A binder for this site has two kinds of chemistry to satisfy: nonpolar patches that call for close packing, and a polar pocket where charges and backbone groups need partners to replace water. The target is a Nonomuraea protein annotated as a branched-subunit amino acid aminotransferase/4-amino-4-deoxychorismate lyase.

Target sequence: MITVIDGRIAGPDATLPMLARNGHFTAMQVRGRRARGLELHLARLQAANRELYDAELDTGSVLDSIRTALGDDIDDASVRVHVLEADRLHLFVTVRPPQEAASSPRTVTSVVHQRFLPHIKHTGGFAQGYYGARAQARGFDEALFTTAEGLVSEGTITNVGCFDGAAVIWPDAPMLHGITMQVMERRLRAAGIPQERRPVAIGDLPSFESVFLTSSHGVVMVGGLEDAPLPLDGAFAARLLGLYADEPWETI

Starting binder, an 89-residue minibinder: GLTDEEYLEYYRELHDNIGNFYFQYKFYMAKEGLGDIADDFDDFLDDFQDYIDDGDVDKASDLLDEFKDYMNENSEYLLDIPDKFQDDK

Here is the predicted structure of the unmutated complex.
């Protein structure tokens, strides 16, 4: 893992994330020094920076920091960009080996939970980590969060989408508007596939023709909710993966 | 420089921030085989608090420097949080 702090390769002061009060971040897969949804990542970082700190983020410095972390030799990577509040705002970038999307359908459970400030990708992720770890200890890949009324919002680390046979349904509940979700919204619209935002009860998931998750790794189908199999339309799954694969890569 | 009281107030803030980091990942650290690092955080936070409560700026300062070196030596593990436990939206 390579770490860049305030535009410089990190030295003996790489403790900054452990000492910071709070922060916000984004995560992306880089291939050939390019990323899908780069403009969306920068816009989301800026919006969060303005809301949390009443401060402008220099997006040129973000790009320069990513380039510095990649150096001359790394074209493919997992990149995270953090803005961390300590004595002042700091830019903290990490580069890790690239990761591929899971190819097998996911099995999920559910838990009643609402993230604090759900529209911000902030560093206060203890509950997400806790519920994710508990789901895995019970033999599931992830948990879906629901409201107290049982309405699906998002996964512990992913967004959720459903296909009813005619349209893609995005749950209408508080969530982070993920970058891959935004990419897929654009790709689906360009392909003429209808989309809706409406409440989705956890118990209605078996009534959809497919359920899927989106993240920085891409799109993956959901094959089960606890001990119940979920419908999976293979043609629709192939269509979604193709739409994501067609998203242009933006140069860093 | 800073007065002793100014140093103690700064160390209380650092104790809170390090404690918040540790609280968030304590469960994760132990479950991923990082139990020794978690025990070292426990020991540091207890000793740091004791020196702060005693008003012992010199011992608090020395302990903090030692623990920063410890954190930097282990930074690869402390900063390498599996994607499955972090928001990936």
């Amino acid at each position: 893992m390579i770490t860049v702090i305030d535009g410089r390769i990190a030295g003996p002061d790489a403790t900054l994330p452990m000492l910071a009060r709070n922060g916000h971040f984004t995560a992306m897969q880089v291939r050939g020094r390019r990323a899908r949804g780069l403009e969306l990542h920068l816009a989301r970082l800026q919006a969060a920076n303005r809301e949390l700190y009443d401060a402008e983020l220099d997006t040129g410095s973000v790009l320069d920091s990513i380039r510095t972390a990649l150096g001359d030799d790394i074209d493919d990577a997992s990149v995270r960009v953090h803005v961390l509040e300590a004595d002042r705002l700091h830019l903290f970038v990490t580069v890790r080996p690239p990761q591929e999307a899971a190819s097998s359908p996911r099995t999920v459970t559910s838990v009643v939970h609402q993230r604090f400030l759900p529209h911000i990708k902030h560093t206060g992720g203890f509950a997400q980590g806790y519920y994710g770890a508990r789901a895995q200890a019970r033999g599931f890949d992830e948990a879906l969060f629901t409201t107290a009324e049982g309405l699906v919002s998002e996964g512990t680390i992913t967004n959720v989408g459903c296909f009813d046979g005619a349209a893609v349904i995005w749950p209408d509940a508080p969530m982070l508007h993920g970058i891959t979700m935004q990419v897929m919204e654009r790709r689906l619209r360009a392909a003429g596939i209808p989309q809706e935002r409406r409440p989705v009860a956890i118990g209605d998931l078996p009534s959809f023709e497919s359920v899927f998750l989106t993240s920085s790794h891409g799109v993956v189908m959901v094959g089960g909710l606890e001990d119940a199999p979920l419908p999976l339309d293979g043609a629709f799954a192939a269509r979604l993966l193709g739409l994501y694969a067609d998203e242009p890569w933006e140069t860093i | 420089g800073l007065t002793d009281e100014e140093y103690l107030e700064y160390y209380r803030e650092l104790h809170d921030n390090i404690g918040n980091f540790y609280f968030q990942y304590k469960f994760y650290m132990a479950k991923e085989g990082l139990g020794d690092i978690a025990d070292d955080f426990d020991d540091f936070l207890d000793d740091f608090q004791d020196y702060i409560d005693d008003g012992d700026v010199d011992k608090a300062s020395d302990l903090l420097d030692e623990f920063k070196d410890y954190m930097n030596e282990n930074s690869e593990y402390l900063l390498d949080i599996p994607d499955k436990f972090q928001d990936d939206k």

All structures and binding outcomes here are computed, and none has experimental support. The binder lays its first and third helices against the target and extends its C-terminal tail into the pocket. Each candidate is built from and compared with the reference, the best design so far.

The F27Y/N72K/Q86E candidate is predicted to bind more strongly than the starting design and becomes the reference. In the tail, Glu86 turns a hydrogen bond with target Arg80 into a salt bridge and packs against target Phe25. Tyr27 loses its predecessor's contact with target Ala133, while Lys72 gives up a hydrogen bond to the backbone of target Ala14. The salt bridge may help, but the swaps cannot be credited separately.

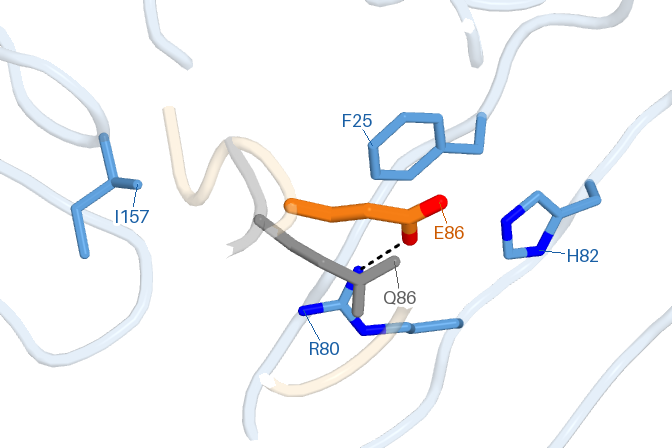
Q86E near target Phe25, Arg80 and His82, with the old side chain gray, the new one orange and target residues blue. Dashes in these pictures mark polar contacts in a single prediction; the description keeps to bonds found in a majority of the models.

For K68D, predicted affinity declines sharply. Lys68, in the third helix, rests against target Thr15 and Leu19, whereas the aspartate variant yields no reliable bound structure. Replacing a long, partly hydrocarbon chain with a short acid may remove packing and bring charge too near a nonpolar surface.

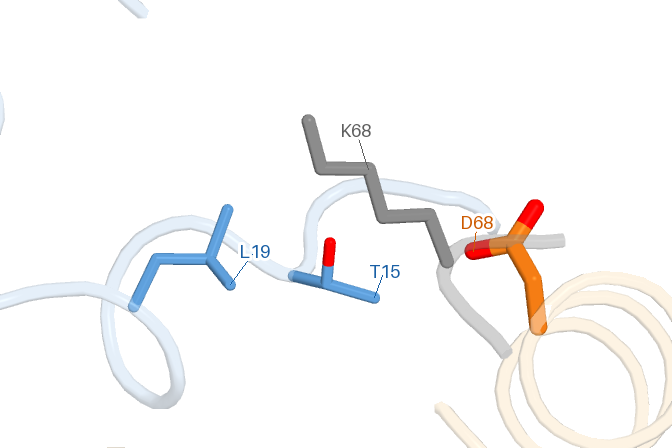
K68D beside target Thr15 and Leu19.

Carrying P82M, the binder is predicted to be stronger, and the swap is kept. Pro82 has no lasting target contact, but Met82 reaches from the third helix to target Pro17. Binder Leu79 also gains packing on target Pro17 and Met18, although some contacts elsewhere lapse, including that of Lys68 with target Thr15. The flexible nonpolar chain probably fills space that proline leaves empty.

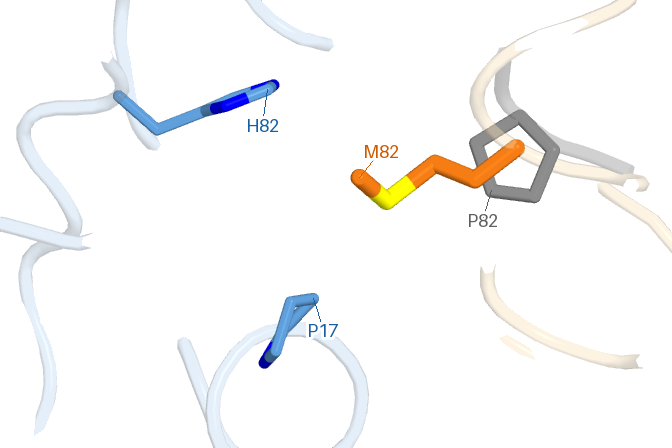
P82M with target Pro17 and His82.

Against the reference, Q24N/Y28F/E86Q wins on predicted binding and takes its place. In the first helix, Asn24 loses a hydrogen bond to the backbone of target Thr123. Phe28 trades a hydroxyl's hydrogen bond for broader packing across target Phe126, Gly129 and Tyr130. Restored Gln86 hydrogen-bonds to target Arg80, so the earlier salt bridge appears dispensable, at least alongside these swaps.

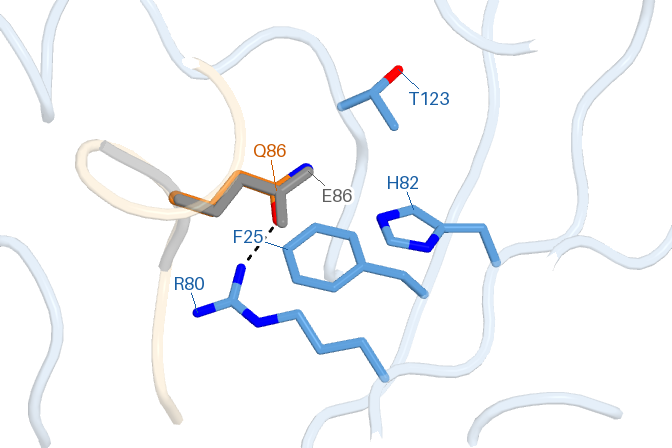
E86Q among target Phe25, Arg80, His82 and Thr123.

With F23N/F85Y, the modelled complex is likely tighter, and both swaps carry forward. Position 23 only grazes target Phe126 before and after, and either ring at position 85 lies against target Gly129. Binder Lys31 gains contact with target Ala133, but the contacts offer no clear explanation.

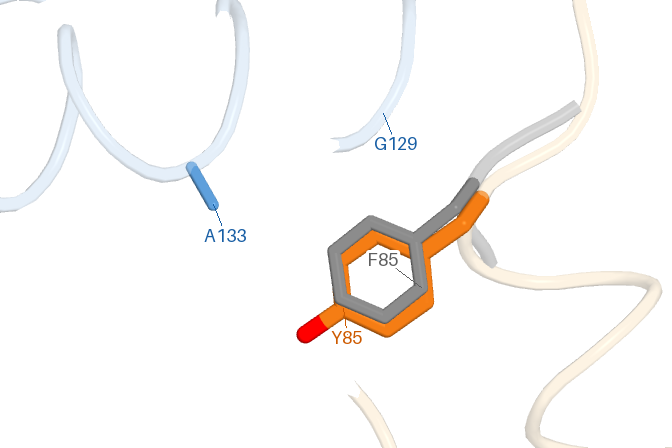
F85Y near target Gly129 and Ala133.

The Y27I/D87E candidate is predicted to be a weaker binder than the reference. Ile27 keeps the packing on target Phe126 and Tyr130 that Tyr27 has by now acquired. Glu87 retains the salt bridge to target Lys121 but loses its hold on target Gln128, and neighboring Asp88 loses contacts with target Ile157 and Ser215. One extra methylene may unsettle the tail, though the helix swap could also contribute.

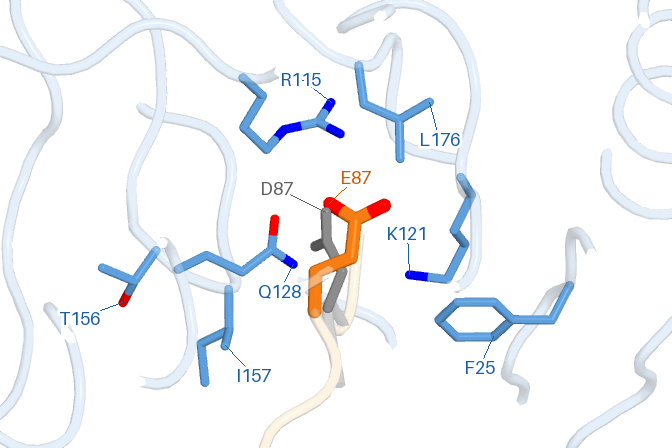
D87E amid target Arg115, Lys121, Gln128 and Ile157.

For Y85F/Q86F/D87M, computed affinity falls steeply. Phe85 only brushes the target, and Phe86 abandons hydrogen bonds with target Arg80 and His82 to lie on target Gly125. Met87 can form neither the salt bridge to target Lys121 nor the hydrogen bond to target Gln128. Together, these nonpolar groups probably leave the pocket's polar residues short of partners.

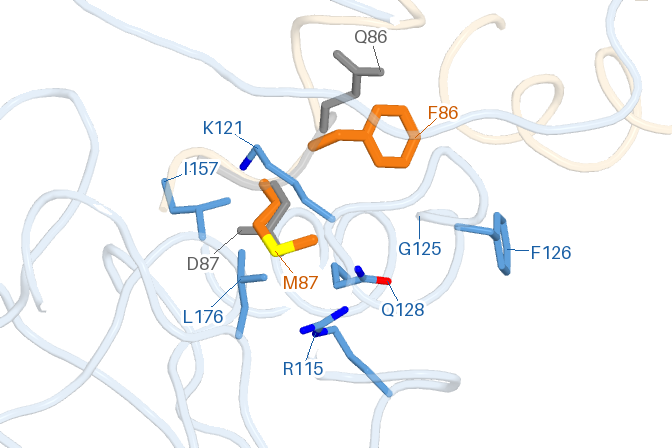
D87M and Q86F with target Arg115, Lys121, Gly125 and Gln128.

Carrying M71L/K89Q, the binder is expected to be stronger and becomes the reference. Leu71 packs on target Thr15 and Met18 as methionine does. At the terminus, Lys89 pairs with target Glu154 but also sits near the like charge of target Arg115. Neutral Gln89 hydrogen-bonds to that glutamate and keeps the backbone bonds to target Arg44, Ile157 and Ile179, while binder Asp88 gains a salt bridge to target Arg80. Relief of repulsion is a plausible reason, although neither swap is tested alone.

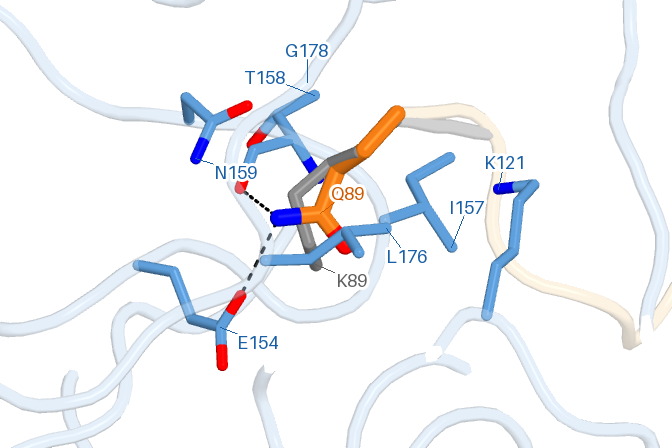
K89Q among target Glu154, Ile157, Thr158 and Asn159.

Against the reference, S75N likely ties in predicted binding and is not adopted. Ser75, in the third helix, skims the target around Pro12 and Thr15, and Asn75 settles against that proline. The added contact seems too peripheral to matter.

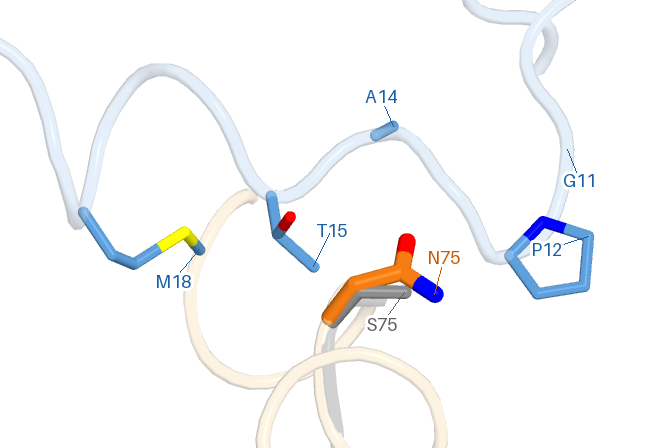
S75N near target Pro12, Ala14, Thr15 and Met18.

With E13A/L78E, the modelled complex is far looser. Ala13 cannot maintain the first helix's salt bridge to target Arg21. Glu78 still touches target Met18, but sets a carboxylate where leucine offers a nonpolar partner. Either a lost ion pair or the cost of stripping water from the new charge could be responsible.

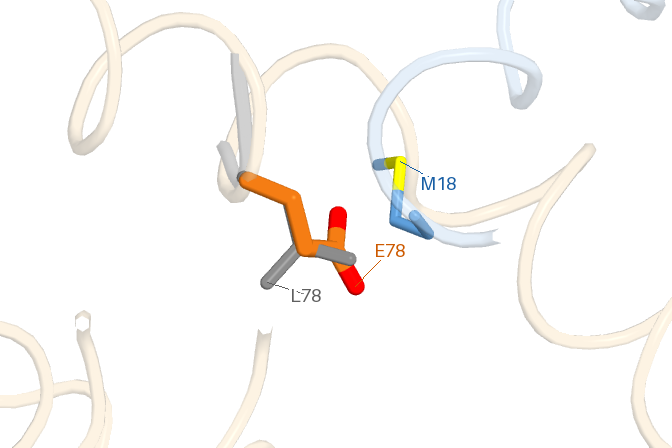
L78E against target Met18.

The L79P/Y85F candidate is predicted to be a much weaker binder, and no dependable complex emerges. In the reference, Leu79 nestles among target Met1, Pro17, Met18 and Phe92, with its backbone bonded to target Arg96. Proline has less reach and no amide hydrogen, so it may disrupt both packing and helix. It is the likelier cause, since earlier references accommodate Phe85.

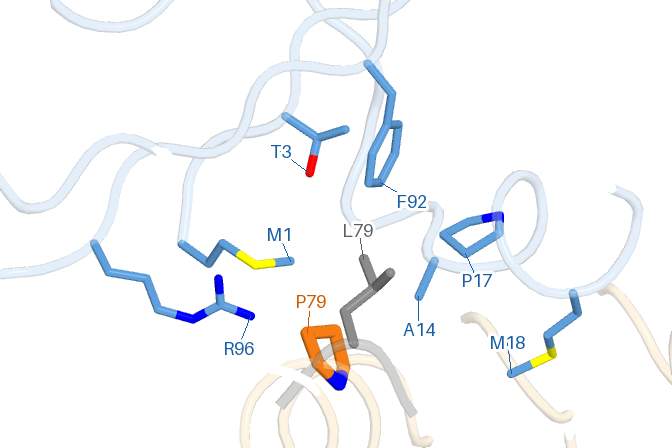
L79P with target Met1, Pro17, Met18, Phe92 and Arg96.

For D83N, predicted affinity holds about steady, and the reference stands. Asp83, late in the third helix, forms salt bridges with target Arg80 and Arg96. Asn83 hydrogen-bonds to the former and packs on the latter, suggesting that a similarly shaped neutral group can serve here.

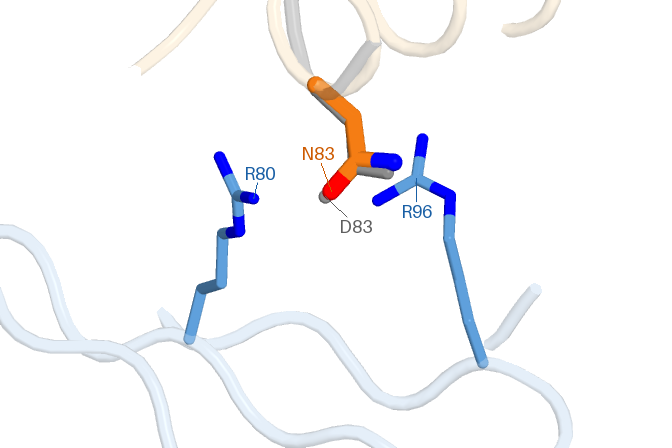
D83N beside target Arg80 and Arg96.

Carrying F28T/M82F/D87Y, the binder is expected to be far weaker. Thr28 loses the ring's packing on target Phe126, Gly129 and Tyr130. Phe82 and Tyr87 both touch more of the target than their predecessors, but Tyr87 forfeits salt bridges to target Arg115 and Lys121. Wider contact apparently does not compensate for lost aromatic packing and charge pairing, and the bulkier groups may themselves fit poorly.

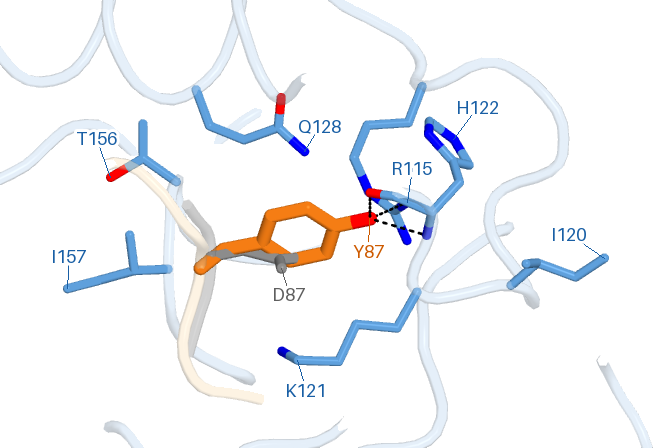
D87Y among target Arg115, Lys121, His122 and Gln128.

Against the reference, K72R is a likely tie in computed binding and is set aside. Arg72 preserves the lysine's salt bridge to target Asp13 and its packing on target Pro12, while losing touch with target Thr15. Either long cation seems to suit this loop.

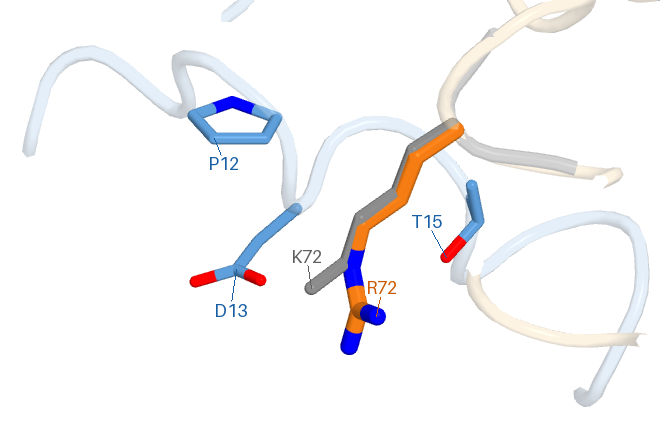
K72R with target Pro12, Asp13 and Thr15.

With N17S/S75M, the modelled complex is looser. In the first helix, Ser17 lacks the hydrogen bond that Asn17 makes to the backbone of target Leu19, and binder Glu13 loses its salt bridge to target Arg21. Met75 adds packing on target Pro12, Ala14 and Thr15. The shorter serine may cost more than the methionine supplies, but their effects are not separated.

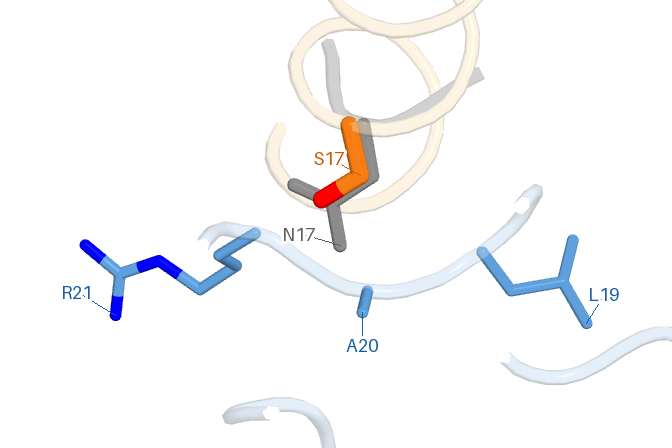
N17S near target Leu19, Ala20 and Arg21.

The I18E/K31P/L78A candidate is predicted to bind far more weakly and has no trustworthy docked arrangement. In the reference, Ile18 packs on target Leu19, Lys31 on target Ala133 and Leu78 on target Met18. A charge at a nonpolar contact, a proline in the first helix and a shortened side chain could each do harm.

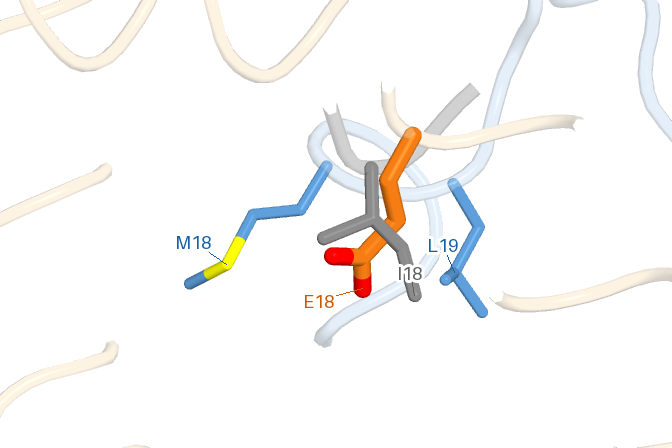
I18E beside target Met18 and Leu19.

For K31N, predicted affinity is essentially unchanged, and the swap is not kept. Asn31 no longer reaches target Ala133, and binder Tyr27 loses contact with target Phe126. Neither contact appears essential.

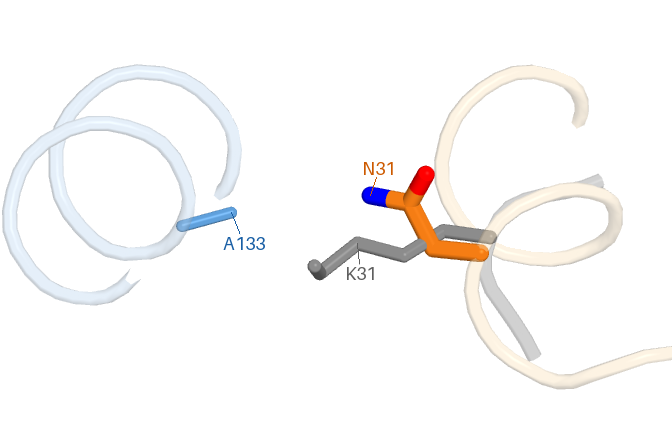
K31N near target Ala133.

The best design overall is the reference established by M71L/K89Q. It differs from the start by F23N, Q24N, F27Y, Y28F, M71L, N72K, P82M, F85Y and K89Q, and it is predicted to bind far better, with a confidently modelled interface.

Final sequence: GLTDEEYLEYYRELHDNIGNFYNNYKYFMAKEGLGDIADDFDDFLDDFQDYIDDGDVDKASDLLDEFKDYLKENSEYLLDIMDKYQDDQ

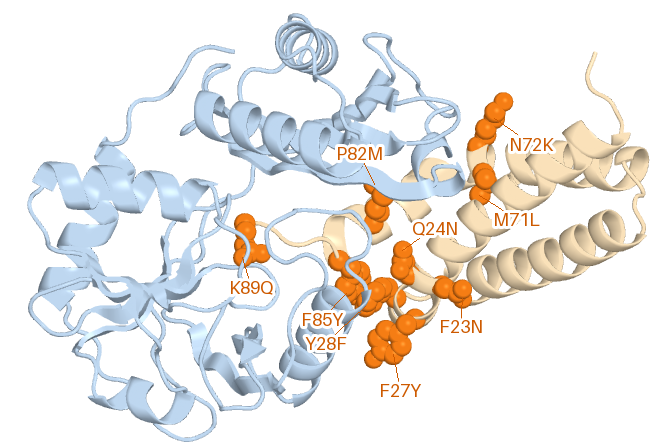
The final complex, with the target pale blue, the binder pale orange and side chains that differ from the start as orange spheres.

For this target, the predictions favor nonpolar helical contacts joined to a polar tail. Binder Ile18, Leu71, Leu78, Leu79 and Met82 cover the patch around target Pro17, Met18 and Leu19, with methionine at position 82 supported by a single swap. Binder Phe28 supplies a ring for target Phe126 and Tyr130, while Glu13 and Asn17 pair with target Arg21 and the neighboring backbone. In the tail, the favored pattern is a hydrogen-bonding residue at position 86, short acids at 87 and 88, and neutral glutamine at 89.

The models tolerate lysine or arginine at binder position 72, serine or asparagine at 75, aspartate or asparagine at 83, and lysine or asparagine at 31. They argue directly against aspartate at 68. On the less certain evidence of combined swaps, they also disfavor acids facing the nonpolar patch, new prolines in the contacting helices, shortened side chains at 13, 17, 28 and 78, and longer or uncharged replacements for Asp87.